The surface that the antibody covered on its target, a DUF721 domain-containing protein from Vibrio, consisted mostly of loops and was rich in basic side chains.

Target sequence: MRLERIKEGEFKRLAQLKAFEGVLAQESSTVANKFHLIGVNFTQQVQYAVRAGRTDTLRAWRMDHLTTLIKSHGITRMEVRFSEKPDGS

Starting Fv: VH: QVQLQQSGPGLVKPSQTLSLTCGISGDSITSKYTTWNWLRQSPSRGLEWLGRTYVNDSWKNDYAVSMKSRITINPDTSRNQFSLQLNSVTPEDTAVYYCARELFVDPEEPIYRMDVWGRGTLVTVSS VL: QSVLTQPPSASGTPGQRVTISCSGSSSNIEDNTVNWYQQVPGKPPKLLIYYNNKRPSGVSDRFSGSKSGTSASLAISGLQSEDEADYYCEADGDGTPPVVFGGGTKLTVL

The predicted pose of the binder on its target:
């Protein structure tokens, strides 16, 4: 499945277009106690991860902040996945 | 206090390679959430971003699409510096060249800004 | 012309308030943040405003920034002779380049 790193604004536009068949909060391996936001389109076999603006660094939120964000984009369902390894290892 | 110290020749002949170096004091070229940038400024074109180097999981180099065929930026961790090479120069490459640190400290609310700049190097491309 | 449009010049007298505009698009200004840089002749640019309206340490509160829609504005209150400089707005590019600058505004203090 192809991974694309997109800005939050593009994620919002894709969400408004109903482009995601699933939304995933993936625990970060690099930022303690924070999560990456990923929209998934299984039909097109693409994942859209939200990047930190100008770089390819993945953006990472505290879960309560992320919950507020995804609800503001009209998303009502999200899968949460935890990492088995400590962040940054 | 972070400072950037530029060095390199100010006169380059057409078709040759422009080479500049930016030394970093008070910070590390491998610092998280930073990028190390080259820019240039001329009266006719204003400020132009040329490219950057930074380390995330691995070293990344990004170049302006207009420069991509001619530009190389190399980090040197042992000397804590980064370089600019621009091949096949023409008089249109005459400019003041700057290096700059871009800081974005927080992956949750990344706030990008070029907060430290080198003093600039006037490079003239002339026969 | 640059992606971010600024007036090429502005002027004022000491004590006045001056504003400098920066016009862009949804993809650079509206959806993202704007920085401002001051450049005194013969010196490199210096960060003046970041994240639309925040001041770095050491920057006078006479400088303020704002953003509305696809436009941003730098305001300078209590204008002083040392404010005579070039001013650049800066925002996200479309990825290559990731950063774009306005054409600059030359401020003259009369």
């Amino acid at each position: 499945m192809r991974l694309e790193r997109i800005k939050e604004g593009e994620f919002k536009r894709l969400a408004q277009l109903k482009a995601f068949e699933g939304v995933l909060a993936q625990e970060s391996s690099t930022v303690a106690n924070k999560f990456h936001l990923i929209g998934v389109n299984f039909t097109q076999q693409v994942q859209y991860a939200v990047r930190a603006g100008r770089t390819d660094t993945l953006r990472a939120w505290r879960m309560d902040h992320l919950t507020t964000l995804i609800k503001s984009h009209g998303i009502t369902r999200m899968e949460v996945r935890f990492s088995e390894k400590p962040d940054g290892s | 206090q972070v400072q950037l110290q530029q060095s390199g020749p100010g006169l380059v002949k057409p078709s040759q390679t422009l080479s500049l170096t930016c030394g970093i004091s008070g910070d590390s070229i491998t610092s998280k959430y930073t990028t190390w940038n080259w820019l240039r400024q001329s009266p006719s074109r204003g400020l132009e971003w040329l490219g950057r180097t930074y380390v995330n999981d691995s070293w990344k180099n990004d170049y302006a699409v207009s420069m991509k065929s001619r530009i190389t930026i190399n980090p040197d961790t042992s000397r804590n510096q980064f370089s600019l090479q621009l091949n096949s120069v023409t008089p249109e490459d005459t400019a003041v060249y700057y290096c700059a640190r871009e800081l974005f400290v927080d992956p949750e609310e990344p706030i990008y800004r070029m907060d430290v700049w080198g003093r600039g190097t006037l490079v003239t491309v002339s026969s | 012309q640059s992606v971010l449009t600024q007036p090429p010049s502005a002027s004022g007298t000491p004590g006045q308030r001056v504003t400098i505009s920066c016009s862009g698009s949804s993809s650079n200004i509206e959806d993202n943040t704007v920085n401002w840089y001051q450049q005194v002749p013969g010196k490199p640019p210096k960060l003046l405003i970041y994240y639309n309206n925040k001041r770095p340490s050491g920057v006078s509160d006479r400088f303020s920034g704002s953003k509305s829609g696809t436009s941003a504005s730098l305001a300078i209150s209590g204008l002083q002779s040392e404010d005579e400089a070039d001013y650049y707005c800066e925002a996200d590019g479309d990825g290559t380049p990731p950063v774009v600058f306005g054409g600059g505004t030359k401020l003259t203090v009369l």

All structures were predicted, and each effect came from comparing modelled interfaces, not from measurement. Heavy- and light-chain residues carry the prefixes H: and L:, target residues carry none, and numbering is sequential along each chain. The starting Fv served as the first working design.

When H:Y33→T, H:P107→R, L:D31→S and L:V99→L were introduced in the first round, predicted binding was impaired. In CDR-H3, H:R107 kept the proline's contacts and added others with T57 and L58. However, L:S31 lost the aspartate's salt bridge to R13, L:L99 only grazed R54, and H:T33 made no stable contact. These losses may have outweighed the gains.

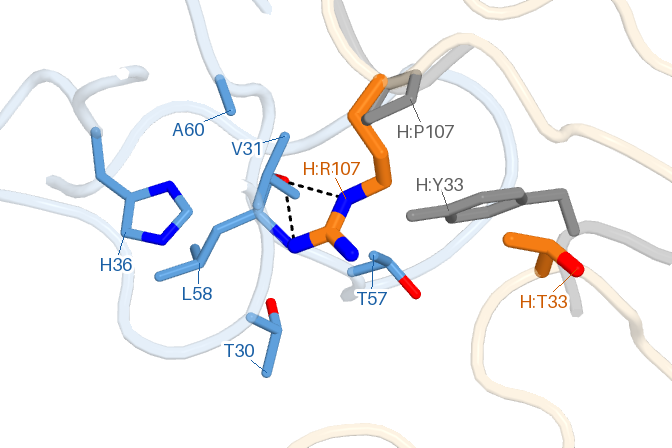
H:P107→R and H:Y33→T near V31, T57, L58 and A60, with old side chains gray, new ones orange and target residues blue. Only one of the repeated predictions is pictured each time, with dashes for its possible hydrogen bonds; the text goes by what most predictions agree on, which may be fewer bonds.

With H:D106→N, H:Y112→S, L:D92→Q and L:V99→W, the binder was predicted to hold the target far less firmly, and it could not be placed reliably. H:Y112 had lain along A52 to T55, a span serine cannot cover, while neutral glutamine could not reproduce the salt bridges from L:D92 to K7 and R54.

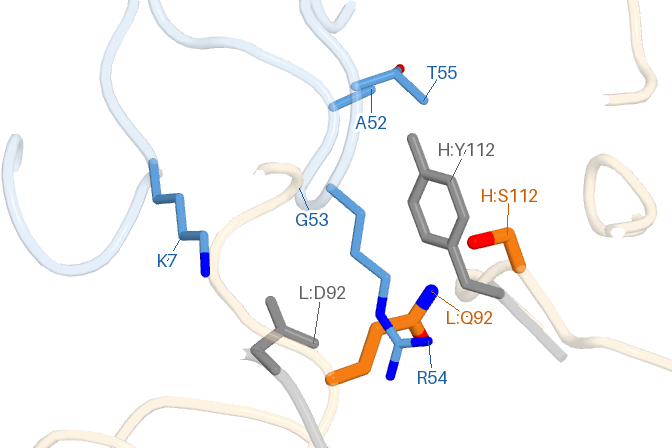
H:Y112→S and L:D92→Q near K7 and A52 to T55, overlaid on the earlier pose.

The computed change in binding for H:K60→R, H:P107→L and L:P97→K was a decrease. H:R60 retained the salt bridge to D56 but brought its positive charge near R5, a possible source of repulsion. H:L107 traded packing on V31 for T57, and L:K97, like the proline, found no lasting partner.

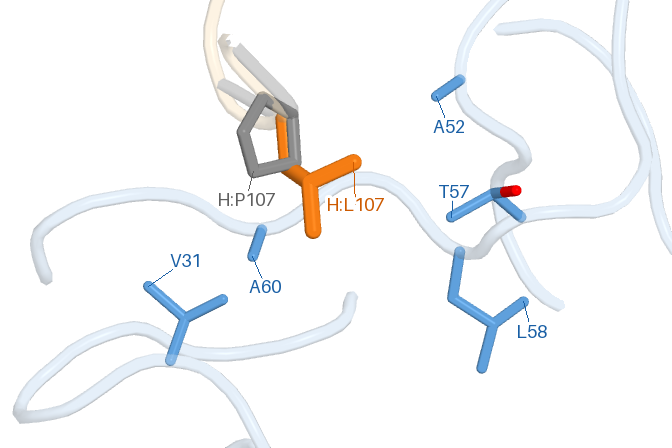
H:P107→L near V31, T57 and A60.

Once H:Y54→E, L:E90→Y, L:A91→R and L:P98→H were introduced, the prediction was severe impairment, with no dependable pose. H:Y54 in CDR-H2 had packed against T55 and hydrogen-bonded to D56, which a glutamate would probably repel. CDR-L3 also lost the salt bridge from L:E90 to R54 and gained an arginine beside that positive residue.

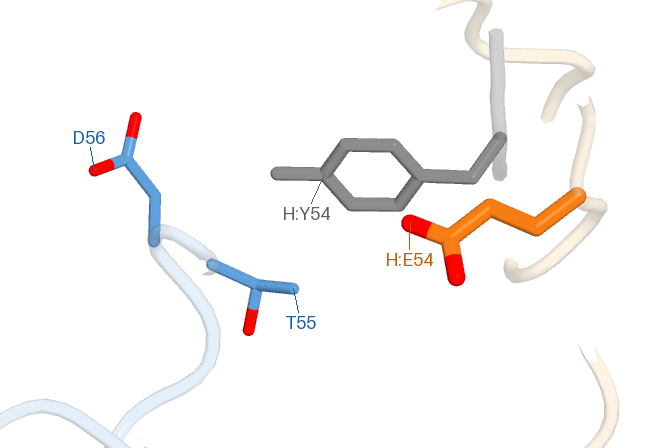
H:Y54→E beside T55 and D56.

With H:F104→E, H:Y112→W and L:E90→H, the modelled hold was far weaker and the pose uncertain. Glutamate put a charge where H:F104 had rested on T55 and T57, tryptophan lacked the hydrogen-bonding hydroxyl of H:Y112, and R54 again lost an acidic partner. Any of these could have contributed.

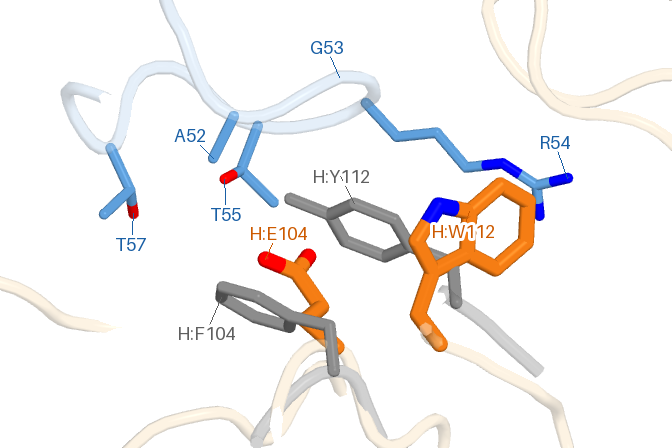
H:Y112→W and H:F104→E near A52 to T55 and T57, overlaid on the earlier pose.

Predicted binding for H:Y54→Q, H:E102→D, H:E108→S and L:D92→G fell steeply, and no credible complex emerged. H:E108 had formed a salt bridge with K34, hydrogen-bonded to H65 and the R62 backbone, and packed against A60 and W61. Serine was probably too short for this role. Around R54, one acidic partner was shortened and another removed.

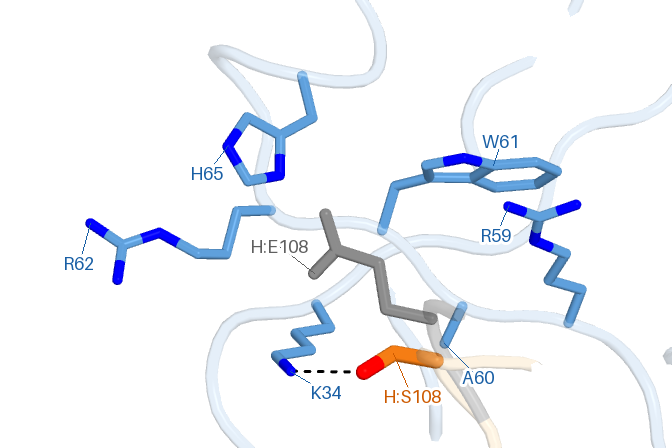
H:E108→S among K34, R59 to R62 and H65.

Introducing H:R52→G, H:E109→T and L:E90→D greatly impaired computed binding and left the placement unresolved. H:R52 had hydrogen-bonded to the R54 backbone and leaned on T55, contacts that glycine has no side chain to supply. L:D90 kept its charge but may have lacked the reach to pair with R54.

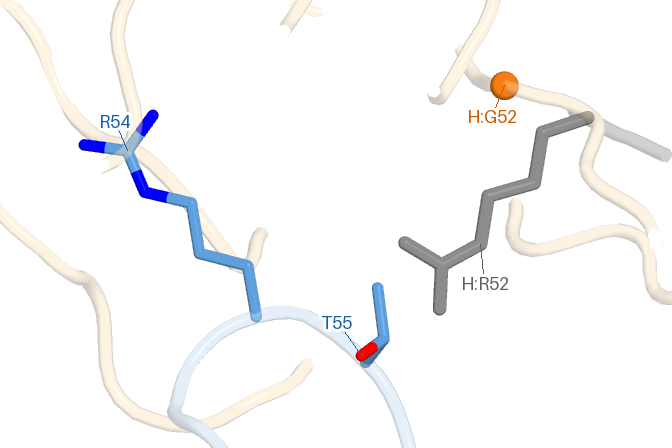
H:R52→G beside R54 and T55.

With H:Y33→F, H:R52→I, H:N56→D and L:D92→S, the binder was expected to grip far less firmly, and its pose was unreliable. H:N56 had hydrogen-bonded to D56, so aspartate risked setting like charges together. Isoleucine could not replace the hydrogen bond of H:R52, nor serine the salt bridges of L:D92.

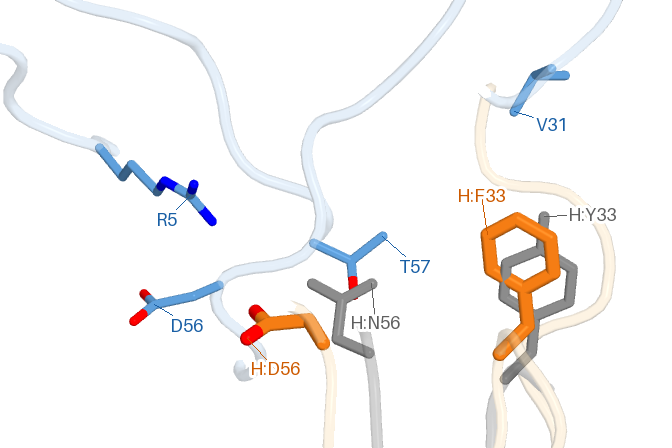
H:N56→D and H:Y33→F near R5, V31, D56 and T57.

For H:Y54→R, H:N56→Q, H:P107→V and L:N35→R, the predicted change was a large decrease, without a trustworthy pose. Two of D56's hydrogen-bond partners were altered together. L:N35 had lain at the edge of R54, where an added positive charge was plausibly unfavorable.

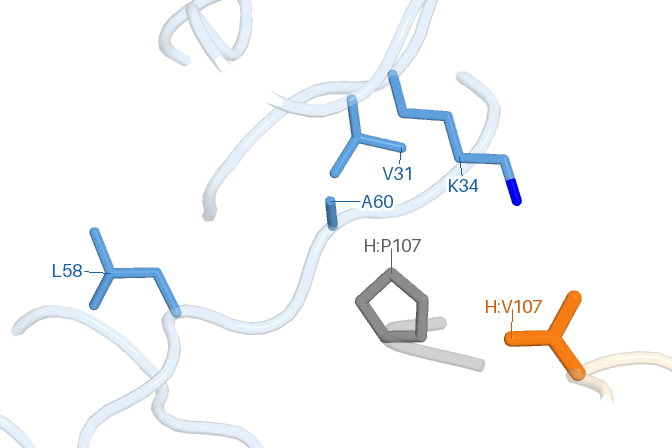
H:P107→V near V31, K34, L58 and A60, overlaid on the earlier pose.

When H:F104→L, H:P107→L and H:E109→Q were introduced, predicted binding improved. H:L104 kept the packing on T57 but not T55, H:L107 kept only the backbone hydrogen bond to A60, and H:Q109 remained marginal to R59. The gains lay elsewhere: H:Y33 settled against T57, H:Y54 against D56, and H:D57 formed a salt bridge with R5. The altered CDR-H3 may have let neighboring loops seat better, though no single mutation could be credited. This variant became the working design.

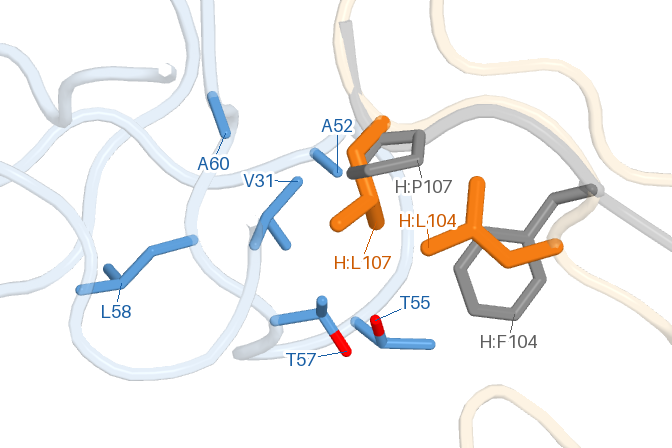
H:P107→L and H:F104→L near V31, T55, T57 and A60.

With H:N56→Q, H:K60→H, H:E108→F and L:A91→D, the predicted hold was much looser than the working design's, and no clear pose was found. Phenylalanine could not sustain the polar network of H:E108 around K34, R62 and H65. The hydrogen bonds from H:N56 to D56 and T57 may also have suffered.

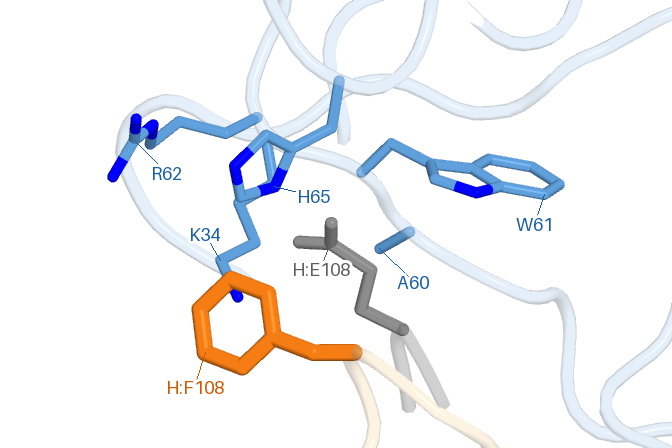
H:E108→F near K34, W61, R62 and H65, overlaid on the earlier pose.

The computed effect of H:D57→E, H:K60→L, H:L104→I and H:L107→F was a large decrease in binding. H:E57 lost the salt bridge to R5, H:L60 left D56, and H:I104 merely brushed T55. H:F107 packed against T57 but gave up the backbone bond to A60. H:Y33, H:Y54 and H:N56 also shed contacts, suggesting a general loosening around D56 and T57.

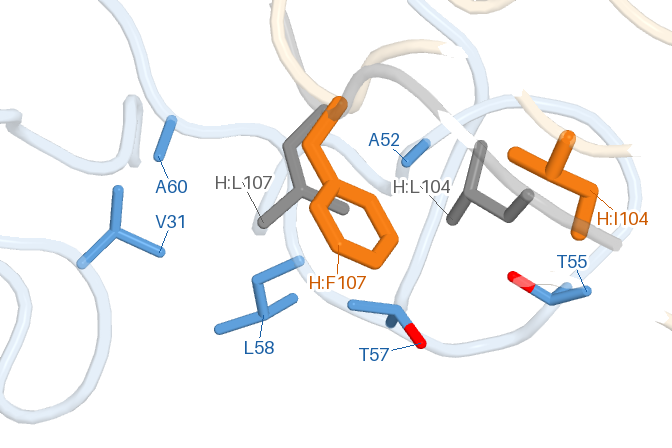
H:L107→F and H:L104→I near T55, T57 and A60.

After H:Y33→F, H:P110→A, L:P97→K and L:P98→L were introduced, the prediction was an improvement. H:F33 preserved the packing on T57, and H:A110 that on A52 and R59, while L:L98 made no stable contact. L:K97, unlike the proline, lay against R51 and R54 and formed a salt bridge with D56. The same lysine had found no partner in the third round, so its reach probably depended on other mutations, perhaps the loss of the rigid neighboring proline. L:N32 gained a hydrogen bond to K7, although the bonds from H:N56 to D56 and from H:L107 to A60 disappeared. These mutations were all carried into the working design.

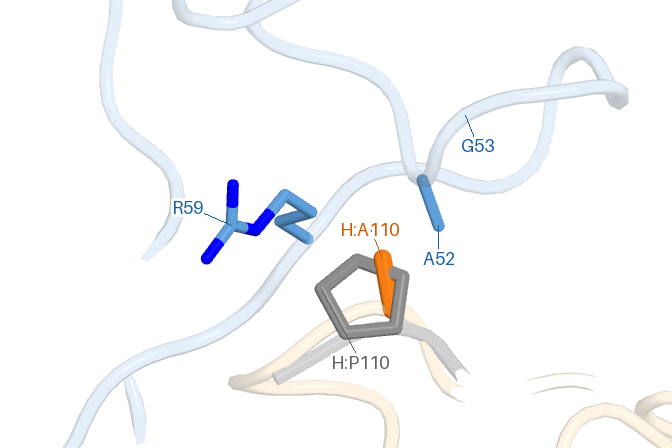
H:P110→A beside A52, G53 and R59.

With H:E108→N, L:E90→R and L:T96→S, the binder was modelled as holding far less firmly, with no convincing placement. Asparagine removed the charge that had paired with K34, and L:R90 turned an attraction to R54 into likely repulsion. L:T96 had hydrogen-bonded to K7 and R51, which serine might still have managed.

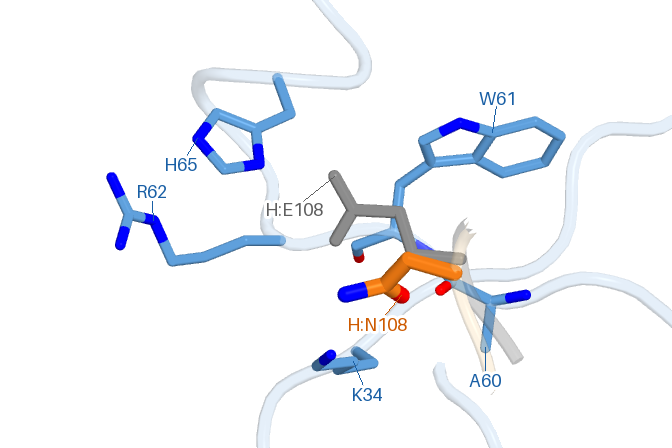
H:E108→N near K34, W61, R62 and H65, overlaid on the earlier pose.

Predicted binding for H:N56→S, H:E108→V and L:D92→N dropped sharply, and the pose was indeterminate. Valine offered K34 and H65 no polar group, and serine may have fallen short of the hydrogen bond to T57. L:N92 kept roughly the aspartate's shape but not the charge that had engaged K7 and R54.

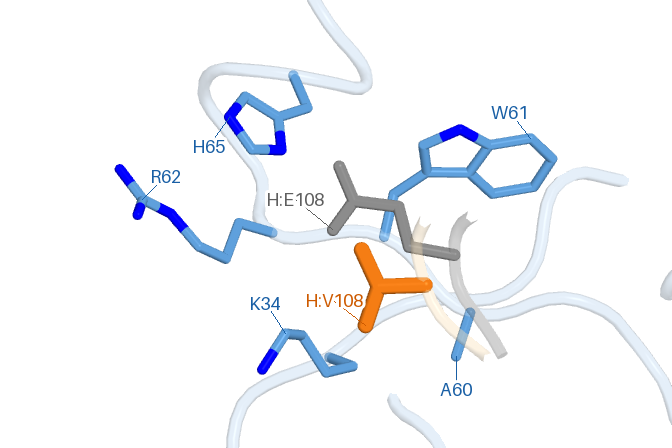
H:E108→V near K34, W61, R62 and H65.

When H:Y54→I, H:L107→P, L:D92→N and L:V99→Y were introduced, modelled binding was heavily impaired and the complex poorly defined. H:L107 had packed against R59 and A60, but proline had been accommodated here at the start. Likelier causes were the neutralized L:D92, the loss of the H:Y54 hydrogen bond to the D56 backbone, or crowding of R54 by L:Y99.

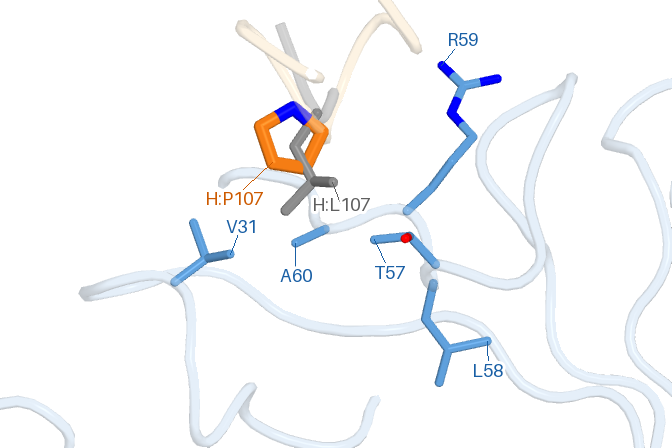
H:L107→P near T57, L58, R59 and A60.

The best design came from the thirteenth round and carried H:Y33→F, H:F104→L, H:P107→L, H:E109→Q, H:P110→A, L:P97→K and L:P98→L. Its interface was modelled with confidence, and it was predicted to bind far better than the start.

Final Fv: VH: QVQLQQSGPGLVKPSQTLSLTCGISGDSITSKFTTWNWLRQSPSRGLEWLGRTYVNDSWKNDYAVSMKSRITINPDTSRNQFSLQLNSVTPEDTAVYYCARELLVDLEQAIYRMDVWGRGTLVTVSS VL: QSVLTQPPSASGTPGQRVTISCSGSSSNIEDNTVNWYQQVPGKPPKLLIYYNNKRPSGVSDRFSGSKSGTSASLAISGLQSEDEADYYCEADGDGTKLVVFGGGTKLTVL

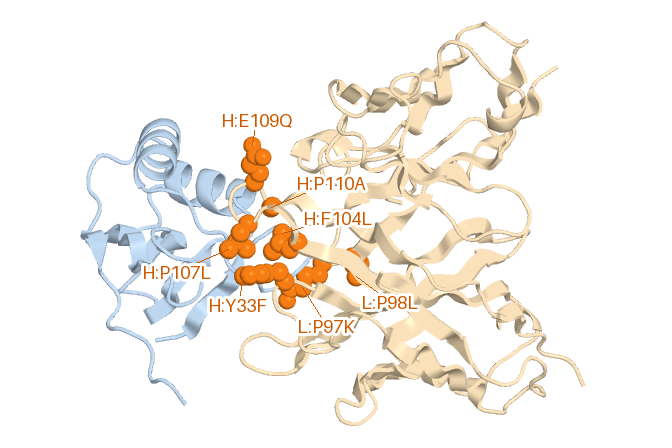
The final complex, with the target pale blue, the binder pale orange and side chains that differ from the start as orange spheres.

The predictions favored acidic partners for the target's basic residues: H:E102, L:E90 and L:D92 around R54, with L:D92 also serving K7, and H:E108 reaching K34 and H65. They favored tyrosines at H:112 and H:54 to pack and hydrogen-bond along A52 to D56, supported by H:R52 and H:N56. Lysines at H:60 and L:97 suited D56, and nonpolar side chains at H:33, H:104, H:107 and H:110 covered A52, T57, R59 and A60. The changes to avoid appeared to be neutralizing or shortening those acids, replacing those tyrosines, and placing an acid against D56 or an arginine at L:90 or L:91 beside R54. Because mutations always came in groups, each of these preferences remained an inference.